# Nanobody contacts along a helix of the toxin RelE

This site on the addiction module toxin RelE, from Sphingomonadaceae, poses a problem of mixed chemistry. A helix presents glycines, which offer no side chain to grip, among aromatic and charged residues, with polar loops nearby. A binder must cover that uneven surface while accommodating its polar groups. All structures and binding changes described here were computed, and none was checked by experiment.

Target sequence: MRQIEWMGSSKEDLMDMPEDVRGVFGHGLYLAQEGQRHTNAKPYGSNIELIERHDGDTYRCIYSVNIGDDIYVLHAFQKKSTSGIAVPKHVKATIDARFKAAKLLAAAKKAQSKQDI

Starting nanobody sequence: QVKLQQSGGGLVQPGGSLRLSCAASESITRVYVMGWYRQAPGNQRELVATITSRGSTSYADSVKGRFTISRDNAKNTVYLQMNNLEPGDTAVYYCNLFVFRSILDYLVYWGQGTQVTVSS

Predicted complex (target, then binder):
């Protein structure tokens, strides 16, 4: 079974969401570990996005399935109903930085795996 | 331990309809997702439809507009109404219950499977 790697504060950020949102995202991550995709999952560049609305706010979870052997959760965040259409620049920058970090982590894991074998 | 009891499958002609039922043995008070999967011989099991504890639904593209998932909370039962059935819908259909306790801490239950056959 593929493991979940939490980049930066993504685990804590997701754990702060409403329980119903955590349940939907938890189910999506479970499906990803099983090699499946939630029927509402959407592309986000080379990554995958889960979206859930709760009490007028929109919650999003961005994760990768194409980096190494694991699932990398890059960002979990709330888009408030008044924040407009576009993803804020700082949110995009966080995702991009953590994607790069996830690739480095996966490469390090692969190098360690060759040493341990 | 929750048990899922399925009913409602069978043989139907193309264009026909069936309704599948899945009854949970007890009320689920935690956040959950119930859903239907199907598996045809020689294929991987595929997710067909889900319904959350809040009533939010989702469908595979191959069944959108033809299948409807619904829930009766008083009976702890979910239904899959399947309309305009096609031979490609022939499969064993499995009910699934995902009970959320925390992130990466969940329980998964499966129904026994129900054969649906769409015969031309």
């Amino acid at each position: 079974m593929r493991q979940i790697e939490w980049m930066g504060s993504s685990k804590e950020d997701l754990m702060d969401m409403p329980e119903d949102v955590r349940g939907v995202f938890g189910h999506g991550l479970y499906l990803a570990q099983e090699g499946q995709r939630h029927t509402n999952a959407k592309p986000y560049g080379s990554n995958i996005e889960l979206i859930e609305r709760h009490d007028g706010d929109t919650y999003r979870c961005i994760y990768s399935v194409n980096i190494g052997d694991d699932i990398y959760v890059l960002h979990a965040f709330q888009k408030k109903s008044t924040s407009g259409i576009a993803v804020p620049k700082h949110v995009k920058a966080t995702i991009d930085a953590r994607f790069k970090a996830a690739k480095l982590l996966a490469a390090a894991k692969k190098a360690q795996s060759k040493q341990d074998i | 331990q929750v048990k899922l009891q399925q009913s409602g499958g069978g043989l139907v002609q193309p264009g026909g309809s069936l309704r599948l039922s899945c009854a949970a043995s007890e009320s689920i008070t935690r956040v959950y997702v119930m859903g239907w999967y199907r598996q045809a011989p020689g294929n991987q099991r595929e997710l067909v439809a889900t319904i959350t504890s809040r009533g939010s639904t989702s469908y595979a593209d191959s069944v959108k507009g033809r299948f409807t998932i619904s829930r009766d909370n008083a009976k702890n039962t979910v239904y899959l109404q399947m309309n305009n059935l096609e031979p490609g819908d022939t499969a064993v259909y499995y009910c699934n219950l995902f009970v959320f306790r925390s992130i990466l801490d969940y329980l998964v239950y499966w129904g026994q499977g129900t054969q649906v056959t769409v015969s031309s």

Numbering is sequential along each chain and follows no antibody scheme. Residues of RelE are marked "target", and all others belong to the binder. Each trial edited the running best, initially the starting nanobody.

## CDR3 and the helix face

Trial 1 compared T50S and Y106I with the running best, and predicted binding was far weaker. In CDR2, T50 had only grazed target H27 and T39, while Y106 in CDR3 had rested on target Y30. The variant had no reliable pose. Loss of the aromatic pairing was a plausible cause, though the edits were not separated.

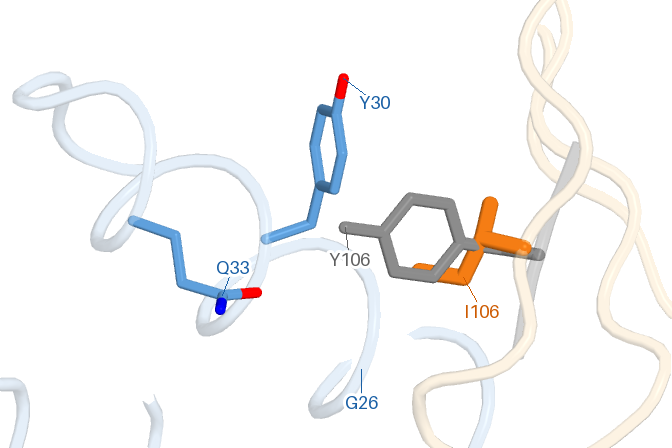
Y106I near target G26, Y30 and Q33, with the old side chain gray, the new one orange and target residues blue. Throughout, dashed lines are the polar contacts of just the one model drawn; a bond that most other predictions lack is treated as absent in the text.

In trial 2, the Y59S and F100M form was predicted to perform on a par with the running best and was not kept. Position 59 in CDR2 skimmed target T39 either way. In CDR3, methionine covered target R22 and G23 as phenylalanine had, suggesting that a long nonpolar chain could replace the ring. Y106 gained packing and a backbone hydrogen bond at target G26.

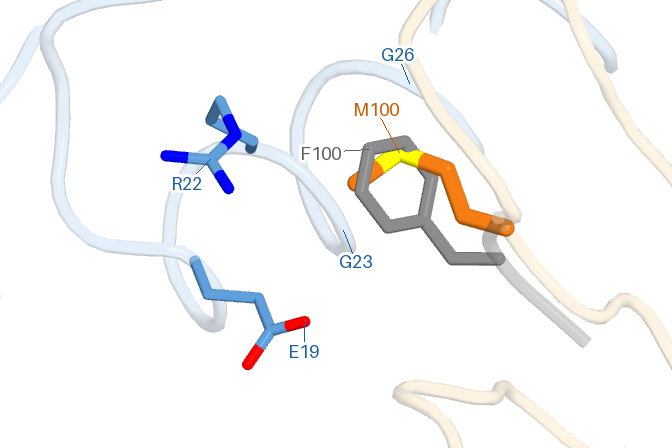
F100M beside target E19, R22, G23 and G26.

The binder bearing Y106R and V108L, in trial 3, was predicted to engage the target far less tightly than the running best. Both original CDR3 residues had lain against target Y30, and no dependable pose remained. A flexible cation and a larger aliphatic chain may have fitted that ring poorly.

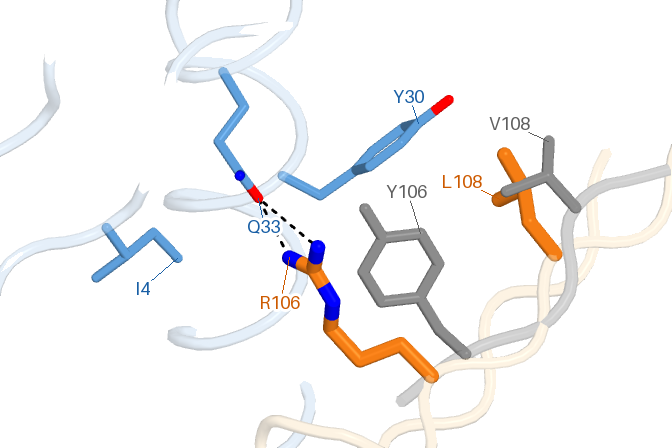
Y106R and V108L with target I4, Y30 and Q33.

In trial 4, modelled engagement by the F98Y and Y106W variant waned sharply. Position 98 in CDR3 kept target H27 and Y30 but lost target G26, and W106 still met target Y30. In CDR2, S58 lost its hydrogen bond to target N40. Enlarging both aromatics may have shifted the binder on the helix.

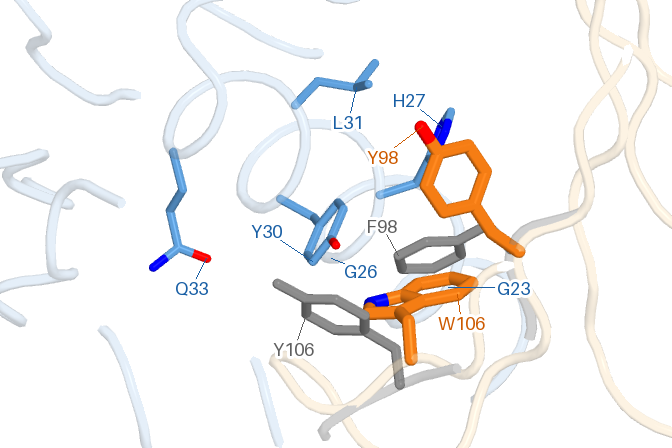
F98Y and Y106W facing target G23, G26, H27, Y30, L31 and Q33.

With V33A and Y106D applied in trial 5, predicted binding was greatly reduced. V33 in CDR1 had leaned on target H27, and Y106 on target Y30, but the variant could not be placed with confidence. Both edits removed nonpolar surface, and aspartate added a charge that would be costly to bury.

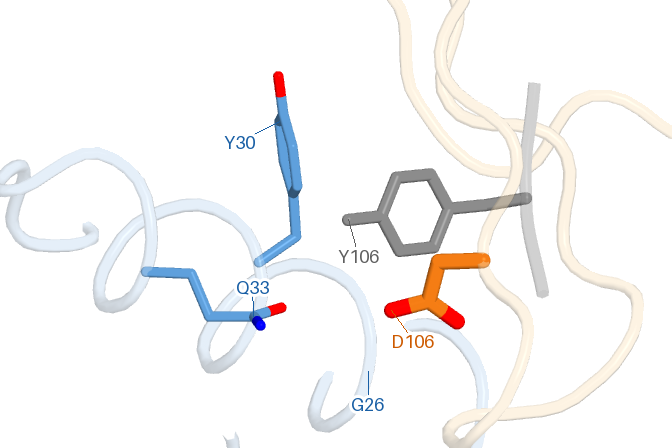
Y106D near target G26, Y30 and Q33.

Trial 6 set F98Y and L104G against the running best, and predicted binding was equivalent, so neither was adopted. Y98 kept its packing on target H27 and Y30 and hydrogen-bonded to the backbone of target G26 and H27. Glycine at CDR3 position 104 gave up the contact with target I4. Either both edits mattered little or their effects cancelled.

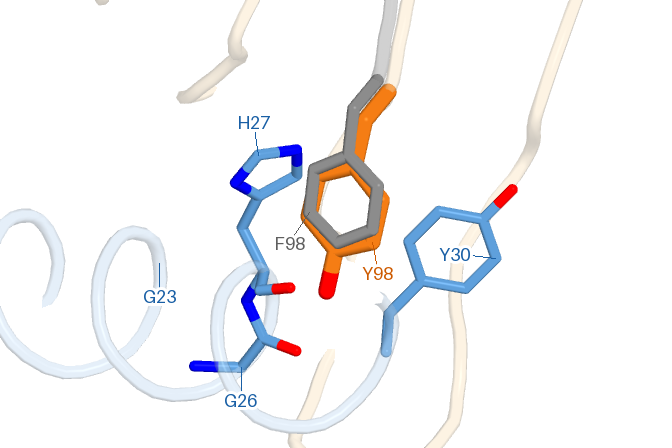
F98Y alongside target G23, G26, H27 and Y30.

In trial 7, the V31G and F100V form was predicted to perform far worse than the running best. Position 31 in CDR1 traded packing on target E19 for a backbone hydrogen bond to it. V100 reached target G23 but no longer target R22. New hydrogen bonds from framework Y37 to target H27 and from S53 to target D20 apparently could not offset the shortened side chains.

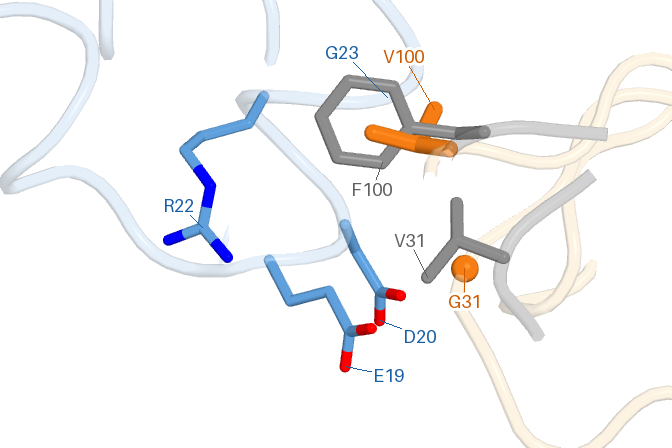
F100V and V31G near target E19, D20, R22 and G23.

## CDR1, CDR2 and the surface around target H27

The binder bearing V33I and V99I, in trial 8, was predicted to engage the target more tightly and became the running best. I33 packed on target H27 as valine had, CDR3 position 99 made no lasting target contact in either form, and F100 additionally reached target E19. The extra carbons might have improved the fit or settled the loops, but the contacts did not establish which.

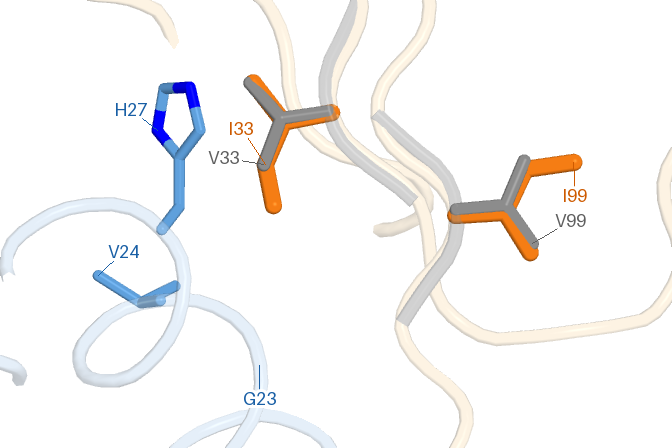
V33I and V99I with target G23, V24 and H27.

In trial 9, modelled engagement by the I33W, R54Y, S58K and F98G variant fell steeply. I33 and F98 had packed on target H27, with F98 also covering target Y30. In CDR2, R54 had formed salt bridges with target D20 and D55, and S58 had hydrogen-bonded to target T39 and N40. No credible pose emerged, and with so much changed, no single edit could be blamed.

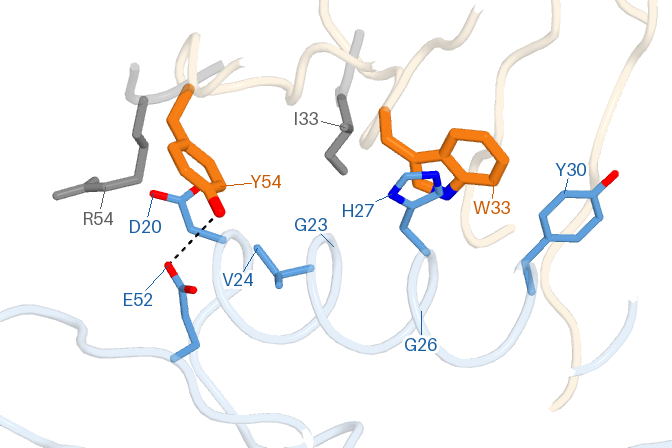
R54Y and I33W among target D20, G23, V24, G26, H27, Y30 and E52.

With T50F and F100Y applied in trial 10, predicted binding was enhanced, and both edits were carried forward. F50 packed against target H27 and H38, where threonine had made only glancing contact. Y100 retained target E19, R22 and G23 and added a hydrogen bond to target R22, while I33 gained target V24. Filling a gap and adding a polar partner could each have contributed.

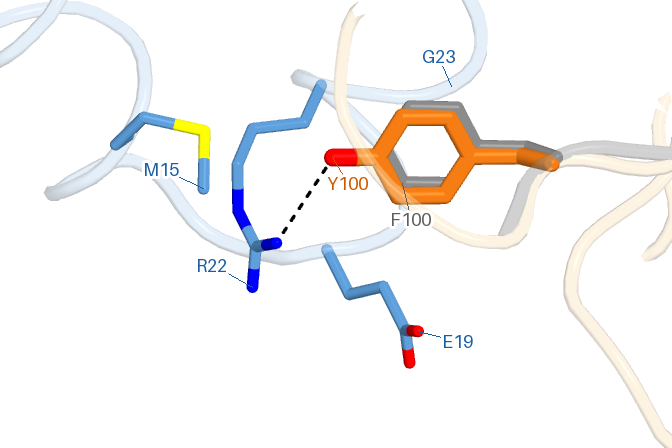
F100Y beside target M15, E19, R22 and G23.

## The loop margins and target Y30

Trial 11 compared R30G and D105N with the running best, and predicted binding was equivalent, so the pair was set aside. Neither position, in CDR1 and CDR3 respectively, held the target steadily before or after. Y37 gained a hydrogen bond to target H27 and F50 reached target N40, but Y106 lost its hydrogen bond to the backbone of target G26. The removed charges seemed dispensable.

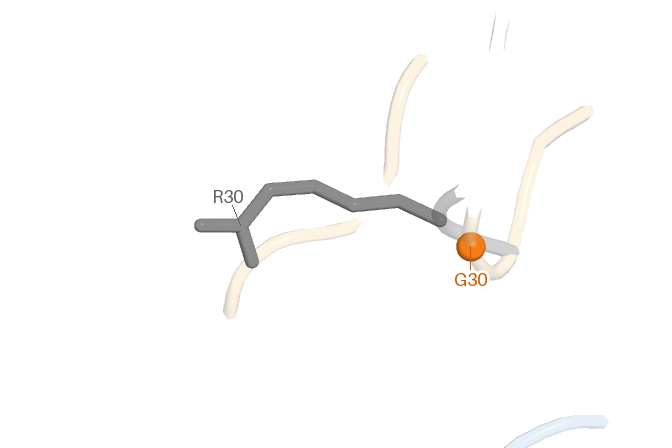
R30G, with no target residue close enough to be drawn.

In trial 12, the form carrying R30G, L104G, D105N and V108Q was predicted to perform better and became the running best. Q108 preserved the packing on target Y30 and added a hydrogen bond to it, while G104 relinquished target I4 and W6. F50 moved from target H27 toward target N40, Y37 bonded to target H27, framework L47 gained target H38, and F98 lost target G26. Since R30G and D105N had been neutral together, the gain probably involved the new amide, the more flexible glycine, or both.

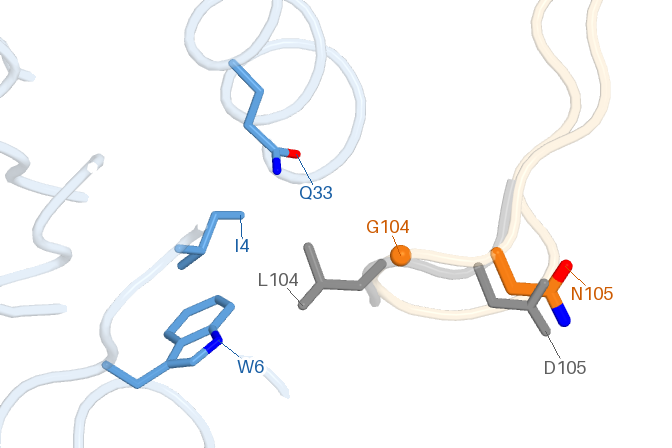
L104G and D105N near target I4, W6 and Q33.

The binder bearing F50T and Q108V, in trial 13, was predicted to engage the target less tightly than the running best. T50 merely brushed the region where phenylalanine had packed on target H38 and N40, and V108 touched target Y30 without a hydrogen bond. I33, Y37 and L47 also lost contacts, although F98 regained target G26. This double reversion supported F50 and Q108 as a pair without ranking them.

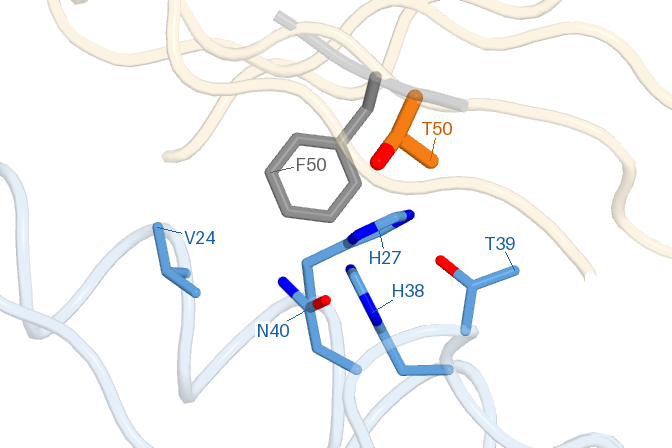
F50T with target V24, H27, H38, T39 and N40.

## CDR2 and the aromatic contacts on the helix

In trial 14, modelled engagement by the S56Y and Y100D variant waned markedly. In CDR2, Y56 replaced serine's hydrogen bond to target E52 with packing and bonded to target N40 instead. D100 scarcely reached the helix, losing tyrosine's packing and its hydrogen bond to target R22. Although opposite in charge to that arginine, aspartate was probably too short, and target E19 may have repelled it.

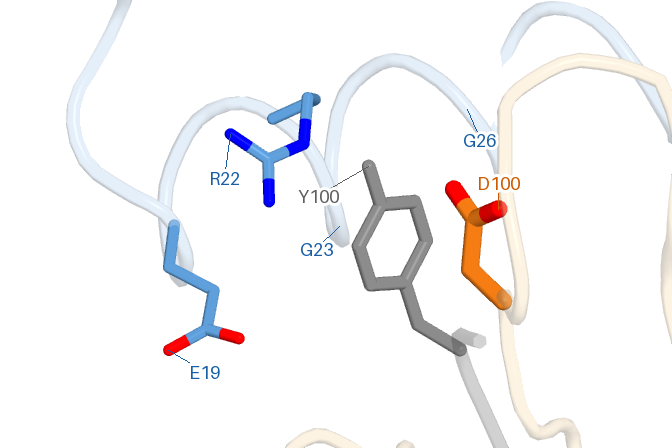
Y100D facing target E19, R22, G23 and G26.

With F50K and F98Y applied in trial 15, predicted binding was greatly reduced. K50 kept target H38 but lost target N40, and Y98 added a hydrogen bond to the backbone of target G26. Contacts from I33 to target V24, Y37 to target H27 and L47 to target H38 disappeared. The same losses had accompanied F50T, and F98Y had been tolerated in trial 6, so lysine was the likelier cause.

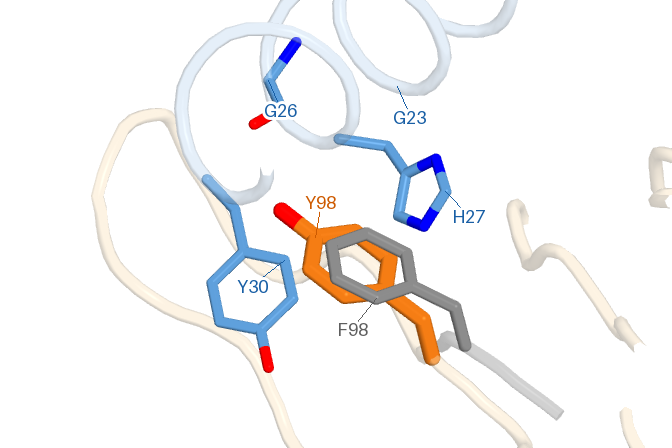
F98Y near target G23, G26, H27 and Y30.

Trial 16 set V31I and R54W against the running best, and predicted binding was weaker. I31 kept target E19 but lost target D20. W54 packed on target D20 and V24, forfeiting arginine's salt bridges to target D20 and D55 and its hydrogen bond to target H54. Y100 also left target E19. A neutral ring seemed a poor substitute for a cation in this acidic patch.

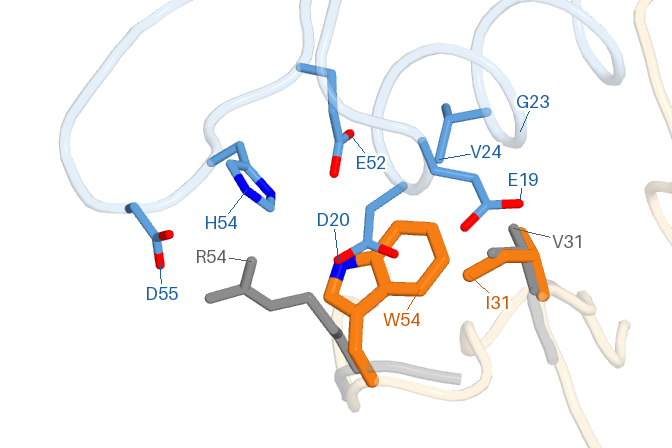
R54W and V31I among target E19, D20, G23, V24, E52, H54 and D55.

In trial 17, the Y59D and Y106F form was predicted to perform worse than the running best. Position 59 stayed marginal to target T39, while F106 retained target Y30 but lost target G26. Tyrosine's hydroxyl may have extended the ring's reach to that glycine, although a penalty from the new aspartate could not be excluded.

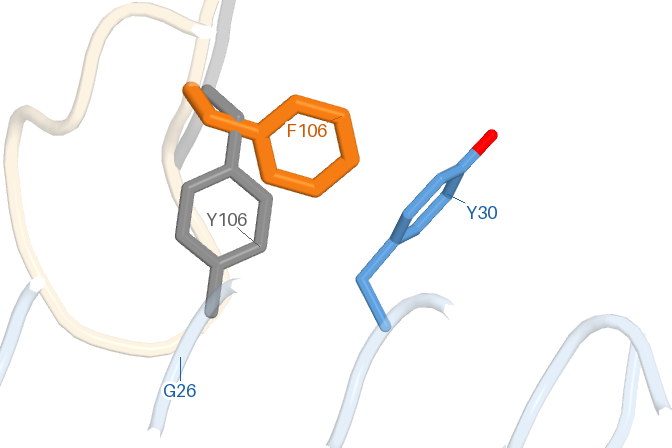
Y106F beside target G26 and Y30.

## The assembled interface

The overall best was the design from trial 12, carrying R30G, V33I, T50F, V99I, F100Y, L104G, D105N and V108Q. It was predicted to bind far better than the starting nanobody, with a confidently modelled interface.

Final nanobody sequence: QVKLQQSGGGLVQPGGSLRLSCAASESITGVYIMGWYRQAPGNQRELVAFITSRGSTSYADSVKGRFTISRDNAKNTVYLQMNNLEPGDTAVYYCNLFIYRSIGNYLQYWGQGTQVTVSS

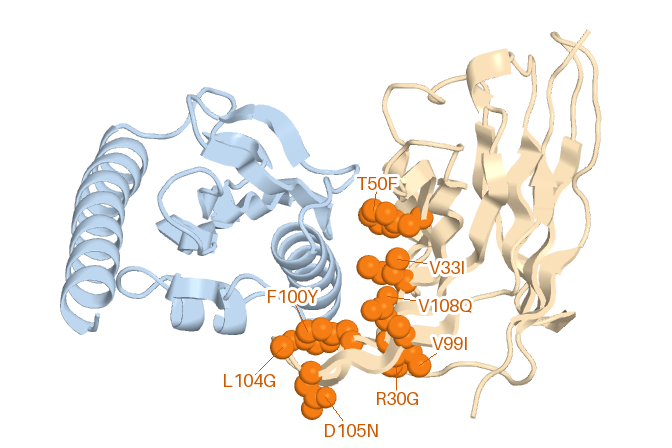
The whole final complex, with the target pale blue, the binder pale orange and side chains that differ from the start as orange spheres.

Although edits were always tested in combination, the predictions favored broad side chains along the helix: F98 over target H27 and Y30, Y106 over target G26 and Y30, and a long residue at position 100 across target R22 and G23, with tyrosine adding a hydrogen bond. They also favored aliphatic V31 and I33 on the helix, aromatic F50 against target H38 and N40, and the amide of Q108 at target Y30.

Polar support came from cationic R54 at target D20 and D55, small hydroxyl-bearing S56 at target E52, S58 at target T39 and N40, and Y37 at target H27. L47 and I103 supplied further nonpolar packing, whereas positions 30, 104 and 105 appeared to need no target contact. The predictions disfavored variants that replaced Y106 or R54, put a short side chain at position 100, or exchanged F50 for threonine or lysine. Extra hydrogen bonds did not rescue variants that had lost packing.